Q: The target is the GTP-binding protein EngB from Chryseobacterium.

Target sequence: MINEEKLKKSITAIHDLLIKIKIMTVNNSSHLEMYNLIDDLEYLPLLILEQEDRTDIFNDALKDLCEKHNFLDVIKKYENG

Starting minibinder: SPKKMTKKQLKNLLEDVQKNYPDLPEDAKAAFDEALSKIDDPDVSDDELFELILEIADKVNDPGALINLAIILYLFAMKN

In silico complex, binder last:
């Protein structure tokens, strides 16, 4: 299975989306917490690329960042669904 | 730990974004409707679903909605 190459392609696409959001939020103080969340989320893929079978570590880190920035809607819905 | 994000979980997450952001542009709403209709189609691959969600994000103009979609894409990519 070519899971690693597929994952890298997906990470690249998500990274491009994060950059778009970062640009949208950079000049608006009401979006400061969103900007800071995006800044943290950009580095999550490093946890995956260096460690095989670390999906749970990635998801825990994603949850912790969403909690840090008080942006939990998706995480809570995912955990309850 | 959970194995794979189910199509039911993905559908619920996308529907929740739709519900919480009802004022999206019409082309974004259409892209949501297309993705949701395709989730239950057995001929649609996870790669195709990922691309459909990216197409939604390309049409969305609200940073909160976009962050939610990015988180959904991360969860989907890690589990599938």
């Amino acid at each position: 299975m070519i899971n690693e190459e597929k994952l890298k392609k997906s990470i690249t696409a998500i990274h491009d989306l994060l950059i778009k959001i970062k640009i949208m939020t950079v000049n608006n103080s009401s979006h400061l917490e969103m900007y800071n969340l995006i800044d943290d989320l950009e580095y999550l893929p490093l946890l995956i690329l260096e460690q095989e079978d670390r999906t749970d570590i990635f998801n825990d880190a994603l949850k912790d960042l969403c909690e840090k920035h008080n942006f939990l809607d998706v995480i809570k819905k995912y955990e309850n669904g | 730990s959970p194995k794979k994000m189910t199509k039911k979980q993905l559908k619920n997450l996308l529907e929740d974004v739709q519900k919480n952001y009802p004022d999206l542009p019409e082309d974004a709403k259409a892209a949501f409707d297309e993705a949701l209709s395709k989730i239950d189609d057995p001929d649609v691959s996870d790669d195709e679903l990922f691309e459909l969600i990216l197409e939604i994000a390309d049409k969305v103009n609200d940073p909160g909605a976009l962050i939610n979609l990015a988180i959904i894409l991360y969860l989907f990519a890690m589990k599938n």

A: All structures and binding effects discussed here are computed predictions, not measurements.

Q: The first design makes the substitutions A77V and M78F in the binder's fourth helix. Ala77 grazes target Leu7, Ser10 and Ile14, while Met78 rests against target Leu7, Ile48 and Phe58. What happens?

A: Predicted affinity holds about steady, so the start remains the current lead. Val77 meets target Ser10, and Phe78 contacts target Leu7, Ile11 and Phe58, with a backbone hydrogen bond to Thr55. Binder Asn80 loses its bond to target Lys6, so gains and losses may cancel.

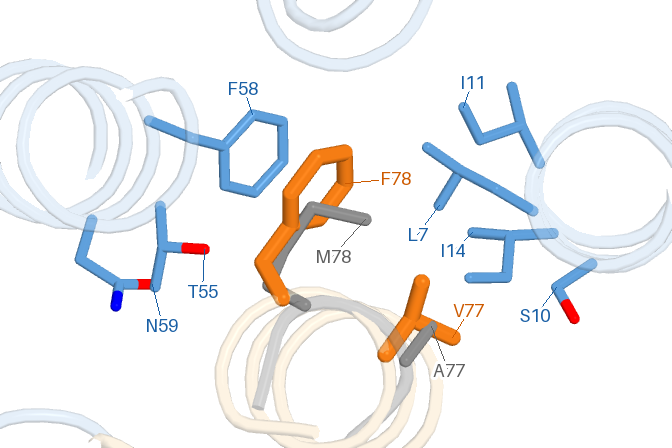
M78F and A77V are shown near target Leu7, Ser10, Ile11 and Phe58, with old side chains gray, new ones orange and target residues blue. Dashes in these pictures mark polar contacts in a single prediction; a bond that most other predictions lack is treated as absent in the text.

Q: What about V60T and I67V? Binder loop residue Val60 skims target Lys20, and Ile67, in helix 4, sits against target Ile21, Met34, Ile38 and Phe71.

A: There is little change in predicted affinity. Thr60 stays peripheral and Val67 keeps the same partners, suggesting that a smaller branched side chain suffices for this hydrophobic patch.

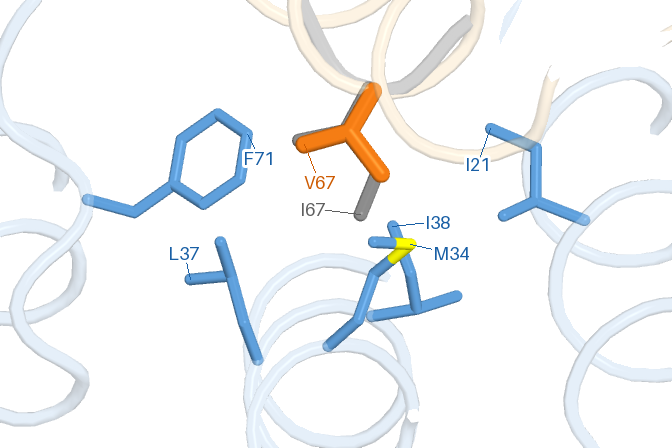
I67V is shown among target Ile21, Met34, Ile38 and Phe71.

Q: Next come G64I and L75Y in helix 4. Gly64 hardly reaches target Met34 and Phe71, while Leu75 nestles against target Leu62, Ile75 and Tyr78.

A: Predicted affinity falls. Ile64 now presses on target Met34 and Phe71, and Tyr75 keeps leucine's partners, but binder Ile72, Tyr74 and Met78 each lose some packing. Extra bulk at either site may shift the helix.

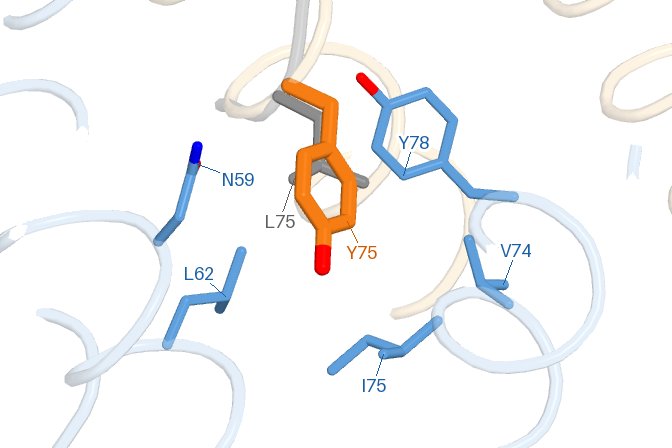
L75Y is shown beside target Leu62, Ile75 and Tyr78.

Q: And P63F alone? Pro63, at the start of binder helix 4, touches target Met24, Thr25 and Met34.

A: Predicted affinity falls sharply. Phe63 reaches target Ile21, Thr25, His31, Met34 and Ile38, yet binder Ile71 and Tyr74 lose target Cys66 and Leu62, respectively. Compact proline suits a helix start, and a large ring may disturb how the whole helix sits.

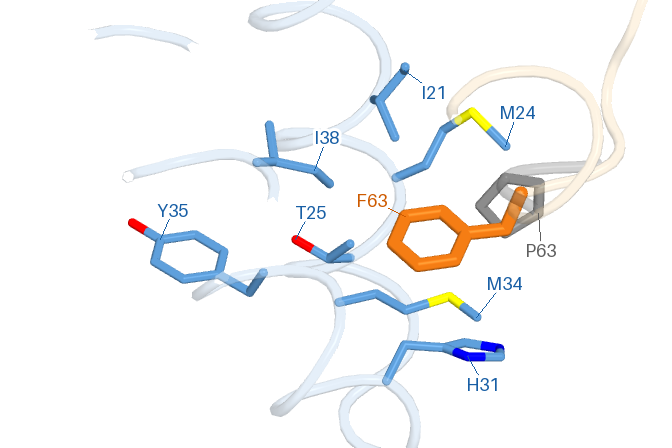
P63F is shown near target Met24, Thr25, His31 and Met34.

Q: How do D46S and I67Y fare? Asp46, in helix 3, only brushes target Lys6, and Ile67 occupies the target patch around Met34 and Phe71.

A: They leave predicted affinity about level. Ser46 has no lasting contact. Tyr67 trades target Ile21 and Ile38 for Leu37 and Val74, and hydrogen-bonds to target Asp73 and the Phe71 backbone. The new bonds may merely offset the lost packing.

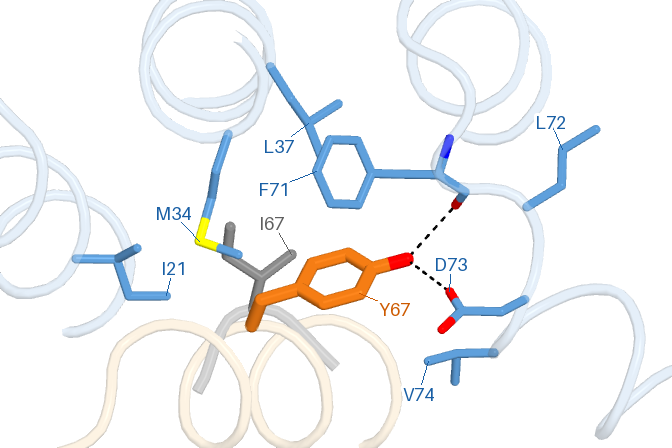
I67Y is shown with target Met34, Leu37, Phe71 and Asp73.

Q: What of L54H and L73V? Leu54, in helix 3, leans on target Ala13, and Leu73, in helix 4, on target Ile14.

A: Predicted affinity falls steeply, and the binder cannot be placed reliably, so no contacts explain the result. A more polar histidine or a shorter valine, which is less suited to helices, could weaken the interface or the binder's own fold.

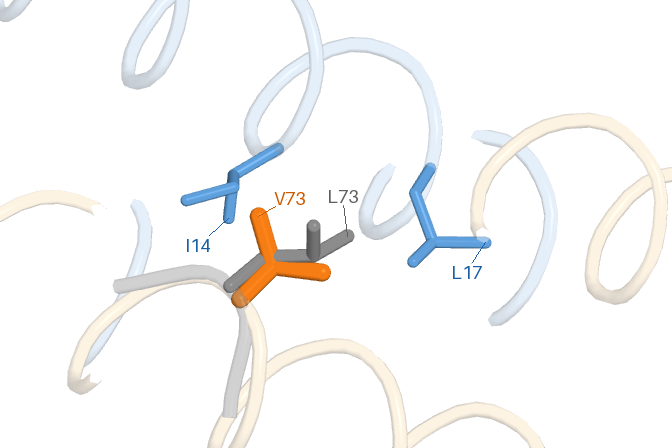
L73V is shown beside target Ile14 and Leu17.

Q: The next design has L13F and D46F. Leu13, in binder helix 1, lies against target Val74, Lys77 and Tyr78, while Asp46 grazes target Lys6.

A: This pair makes predicted affinity fall. Phe13 retains only target Val74, and Phe46 finds no steady partner. Leucine may fit that surface better than a rigid ring, though the substitutions are not separated.

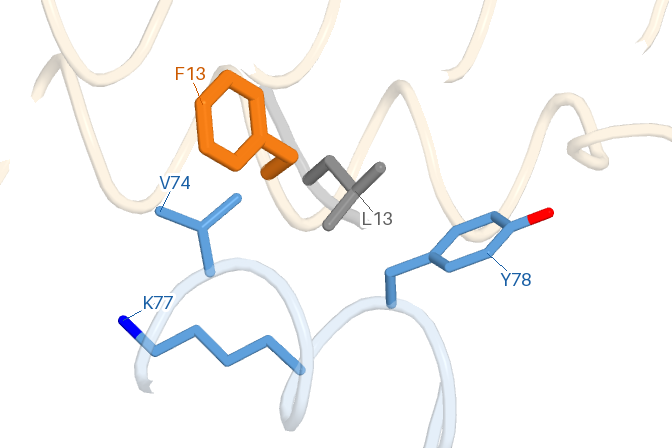
L13F is shown near target Val74, Lys77 and Tyr78.

Q: What does N68R do? Asn68, in helix 4, contacts target Phe71 and Val74.

A: Predicted affinity rises, and this design becomes the current lead. Arg68 keeps those partners and adds a salt bridge to target Asp73. Arginine probably suits the site because its long chain can lie along hydrophobic residues while its broad, charged tip meets the acid.

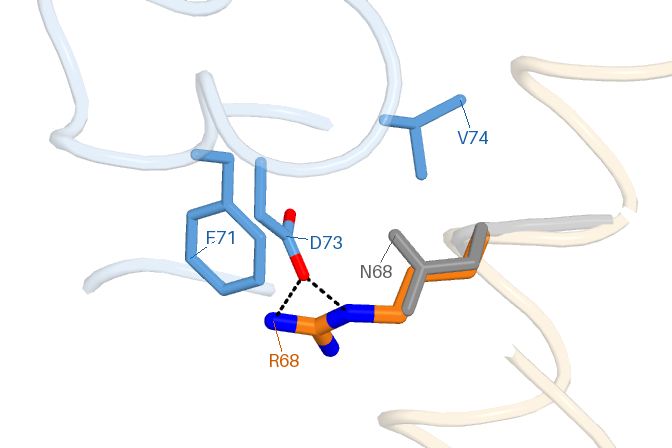
N68R is shown with target Phe71, Asp73 and Val74.

Q: With Arg68 carried forward, what about I67V alone? Here Ile67 touches target Met34, Leu37, Ile38 and Phe71.

A: Predicted affinity is essentially unchanged, so Ile67 stays. Val67 exchanges target Leu37 for Ile21, another sign that this patch accepts several hydrophobic shapes.

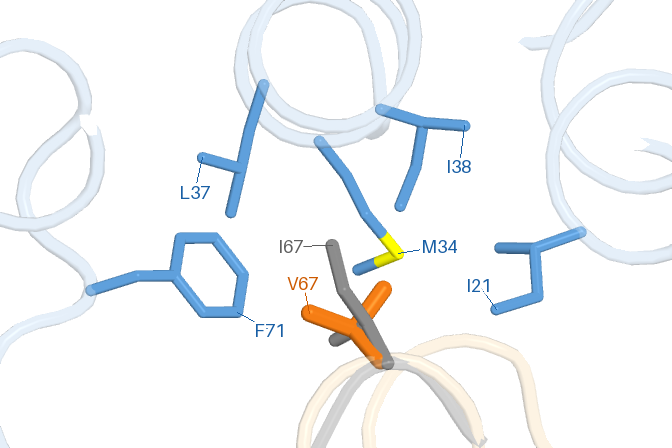
I67V is shown amid target Ile21, Met34, Leu37 and Phe71.

Q: And L13W with Y74A? Leu13 touches target Val74, Lys77 and Tyr78. Tyr74, in binder helix 4, sits among target Ile14, Leu18, Pro45, Phe58 and Leu62, and hydrogen-bonds to the target's Leu41 backbone.

A: There is a large fall in predicted affinity. Ala74 reaches only target Ile14 and Phe58, and Trp13 only target Tyr78. Emptying a hydrophobic pocket is a likely cost, but reduced helix 1 packing could also contribute.

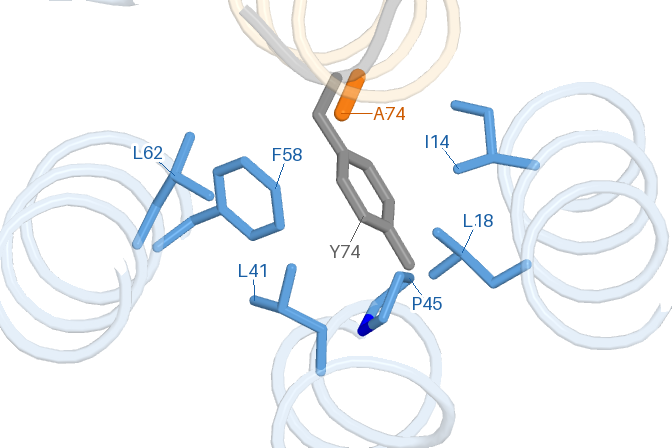
Y74A is shown among target Ile14, Leu18, Leu41 and Phe58.

Q: What follows from D16N and D62E? Asp16, in helix 1, lies against target Lys77, and loop residue Asp62 skims target Met24.

A: Predicted affinity falls a long way, and no trustworthy bound arrangement emerges, so the cause is unclear. Asn16 gives up a charge near the lysine, and Glu62 might cap helix 4 less well, but both explanations are conjecture.

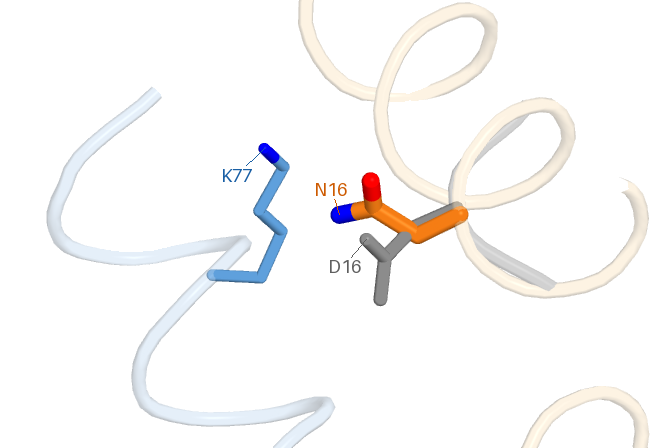
D16N is shown near target Lys77, with the variant laid onto the earlier design's pose.

Q: How about Y74M and K79N? Tyr74 fills its pocket and bonds to target Leu41, while Lys79, in the binder's tail, rests on target Tyr78.

A: Together they make predicted affinity rise, and both join Arg68 in the current lead. Met74 contacts target Ile14, Phe58 and Leu62, and Asn79 hydrogen-bonds to target Asn59. Binder Asp16 also gains a salt bridge to target Lys77. The benefit may come from these polar links or from no longer burying a hydroxyl.

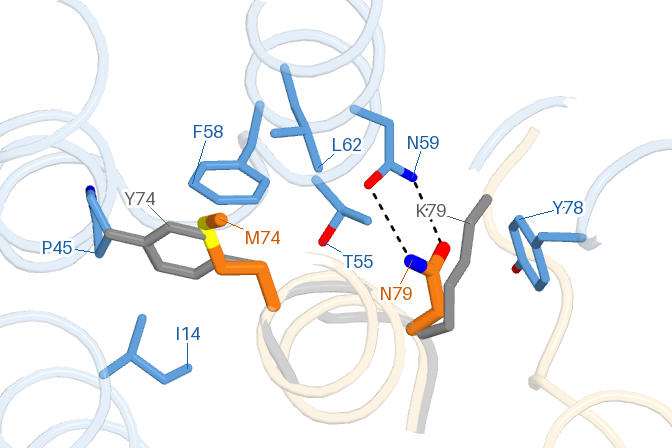
Y74M and K79N are shown with target Ile14, Phe58, Asn59 and Leu62.

Q: Then S1M and M74Y? Ser1, at the binder's amino terminus, scarcely meets target Asp56, and Met74 touches target Ile14, Phe58 and Leu62.

A: Predicted affinity falls, although Met1 reaches target Asn59, Ile75, Tyr78 and Glu79, and Tyr74 regains its bond to target Leu41. Binder Met78 loses target Ile11 and Ile48. Tyrosine's bond may not repay the cost of stripping water from its hydroxyl, but Met1 could share responsibility.

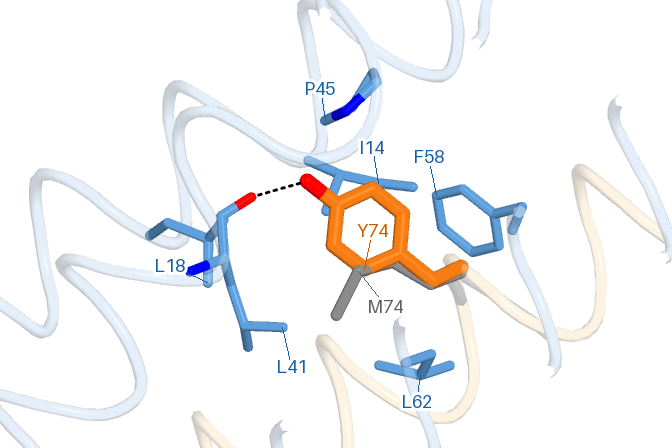
M74Y is shown among target Ile14, Leu18, Leu41 and Phe58.

Q: What about A57E and R68N? Ala57, in helix 3, touches target Leu17 and has a backbone hydrogen bond to target Lys20. Arg68 contacts target Phe71 and Val74 and pairs with Asp73.

A: The result is a fall in predicted affinity. Glu57 preserves alanine's contacts, whereas Asn68 keeps only target Val74. Losing arginine is the likelier cause, given its earlier effect alone.

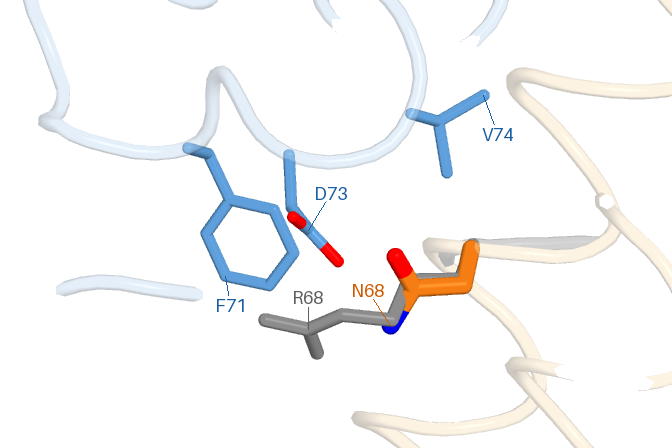
R68N is shown beside target Phe71, Asp73 and Val74.

Q: And P63S with R68K? Pro63 meets target Met24, Thr25 and Met34, and Arg68 has its salt bridge to target Asp73.

A: Here too, predicted affinity falls. Lys68 maintains the bridge, while Ser63 holds only target Met34. Lost proline packing may matter, as may the different shape of lysine's charged group.

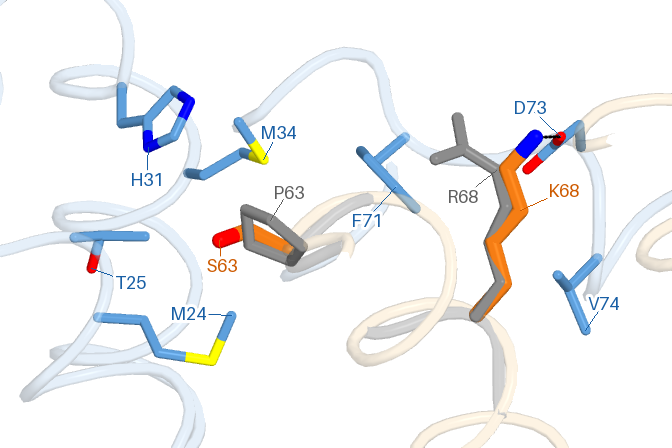
P63S and R68K are shown near target Met24, Met34, Phe71 and Asp73.

Q: What happens with M74F and M78F? Met74 contacts target Ile14, Phe58 and Leu62. Met78 contacts target Leu7, Ile11, Ile48 and Phe58, with a backbone hydrogen bond to Thr55.

A: Predicted affinity rises, and the current lead takes both substitutions. Phe74 fits among target Ile14, Leu18, Leu41, Pro45 and Phe58. Phe78 meets target Leu7, Ile11, Pro45 and Phe58 and keeps the backbone bond. The rings plausibly fill this groove without burying a hydroxyl. M78F made little difference earlier alongside A77V, so the gain may depend on Phe74 or on the combination.

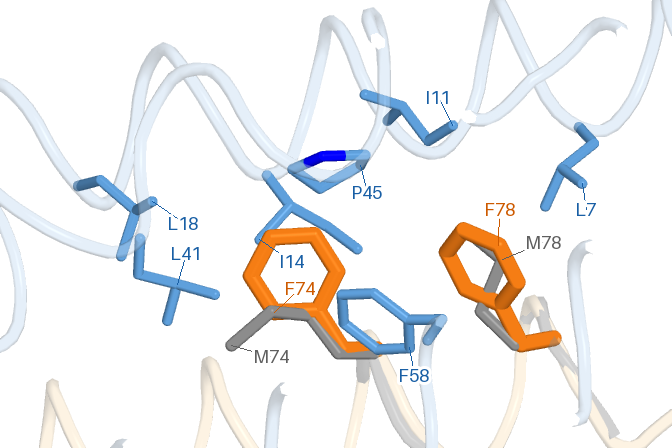
M74F and M78F are shown among target Leu7, Ile11, Ile14, Pro45 and Phe58.

Q: How does R68K fare alone? Arg68 still lies along target Phe71 and Val74 and pairs with Asp73.

A: Predicted affinity falls, even though Lys68 keeps the same partners and the salt bridge. Those contacts do not explain the difference. Arginine's flat guanidinium group may offer better packing or hydrogen-bond geometry.

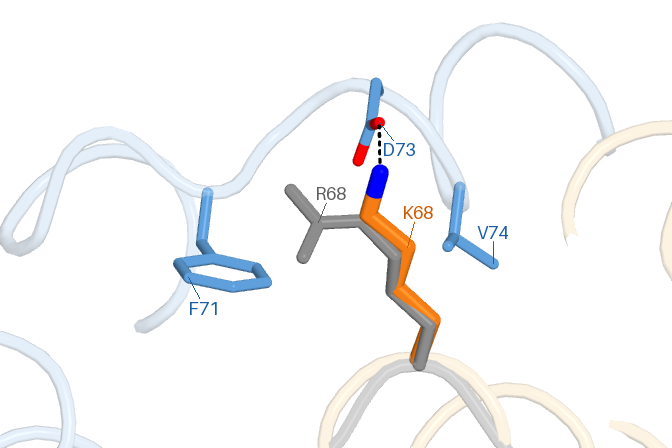
R68K is shown with target Phe71, Asp73 and Val74.

Q: What of D58K and F78L? Asp58, in binder helix 3, just brushes target Lys20, while Phe78 sits against target Leu7, Ile11, Pro45 and Phe58.

A: A fall in predicted affinity follows. Lys58 stays peripheral. Leu78 contacts target Thr55, Phe58 and Asn59, giving up the ring's other partners and the backbone bond. Poorer filling of the groove seems likely, though a positive charge near target Lys20 might also cost something.

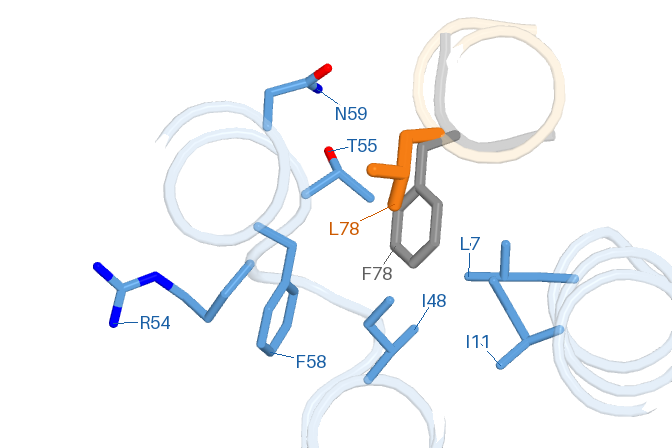
F78L is shown near target Leu7, Ile11, Thr55 and Phe58.

Q: And N61F with L66V? Loop residue Asn61 grazes target Met24, and Leu66, in helix 4, rests against target Lys20, Ile21 and Met24.

A: Predicted affinity falls sharply. Phe61 settles on target Met24, while binder Pro63 loses that contact, and Val66 touches only target Leu17 and Ile21. The shorter valine or the intruding ring may unseat the start of the helix.

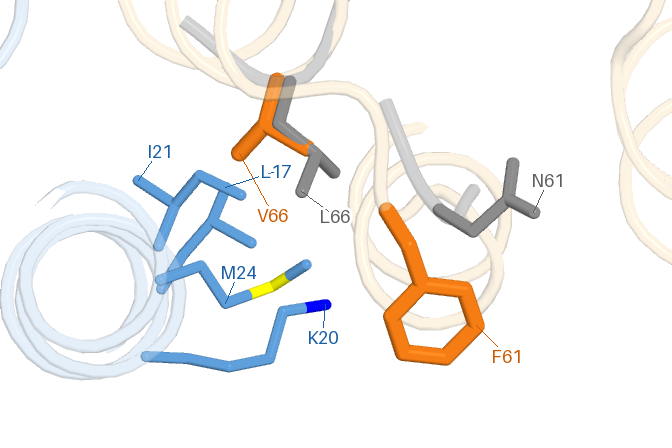
L66V and N61F are shown with target Leu17, Lys20, Ile21 and Met24.

Q: Which design is best overall?

A: It is the one carrying N68R, Y74F, M78F and K79N relative to the start. Its predicted affinity is far higher, and its interface is modelled with confidence.

Final sequence: SPKKMTKKQLKNLLEDVQKNYPDLPEDAKAAFDEALSKIDDPDVSDDELFELILEIADKVNDPGALIRLAIILFLFAFNN

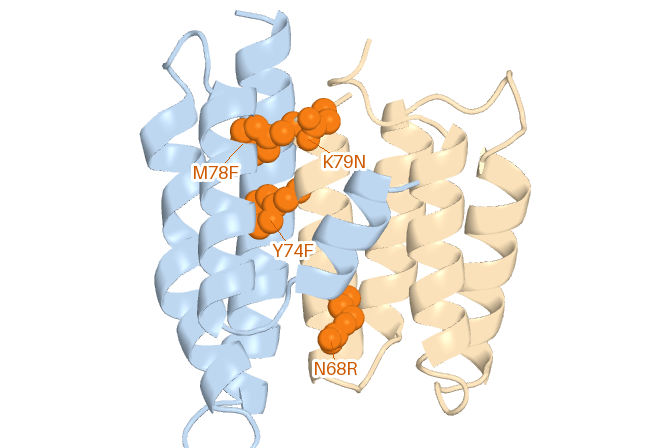
The whole final complex is shown with the target pale blue, the binder pale orange and side chains that differ from the start as orange spheres.

Q: So what does this target want from a binder?

A: The predictions favor a hydrophobic face on binder helix 4, with phenylalanines at positions 74 and 78 filling the groove around target Ile14, Pro45 and Phe58. At its edges they favor Arg68 beside target Asp73, where lysine is no equal, and possibly Asn79 bonding to target Asn59. Binder position 67 is tolerant, accepting isoleucine, valine or tyrosine.

They also favor keeping the binder's compact Pro63, its leucines at 13, 54, 66, 73 and 75, and its aspartates at 16 and 62, although most of that evidence comes from paired substitutions. The clearest things to avoid are a bulky ring at binder position 63 and lysine or asparagine at 68. Less certainly, the predictions argue against alanine or tyrosine at 74, leucine at 78, and shortening the leucines at 66 and 73 to valine.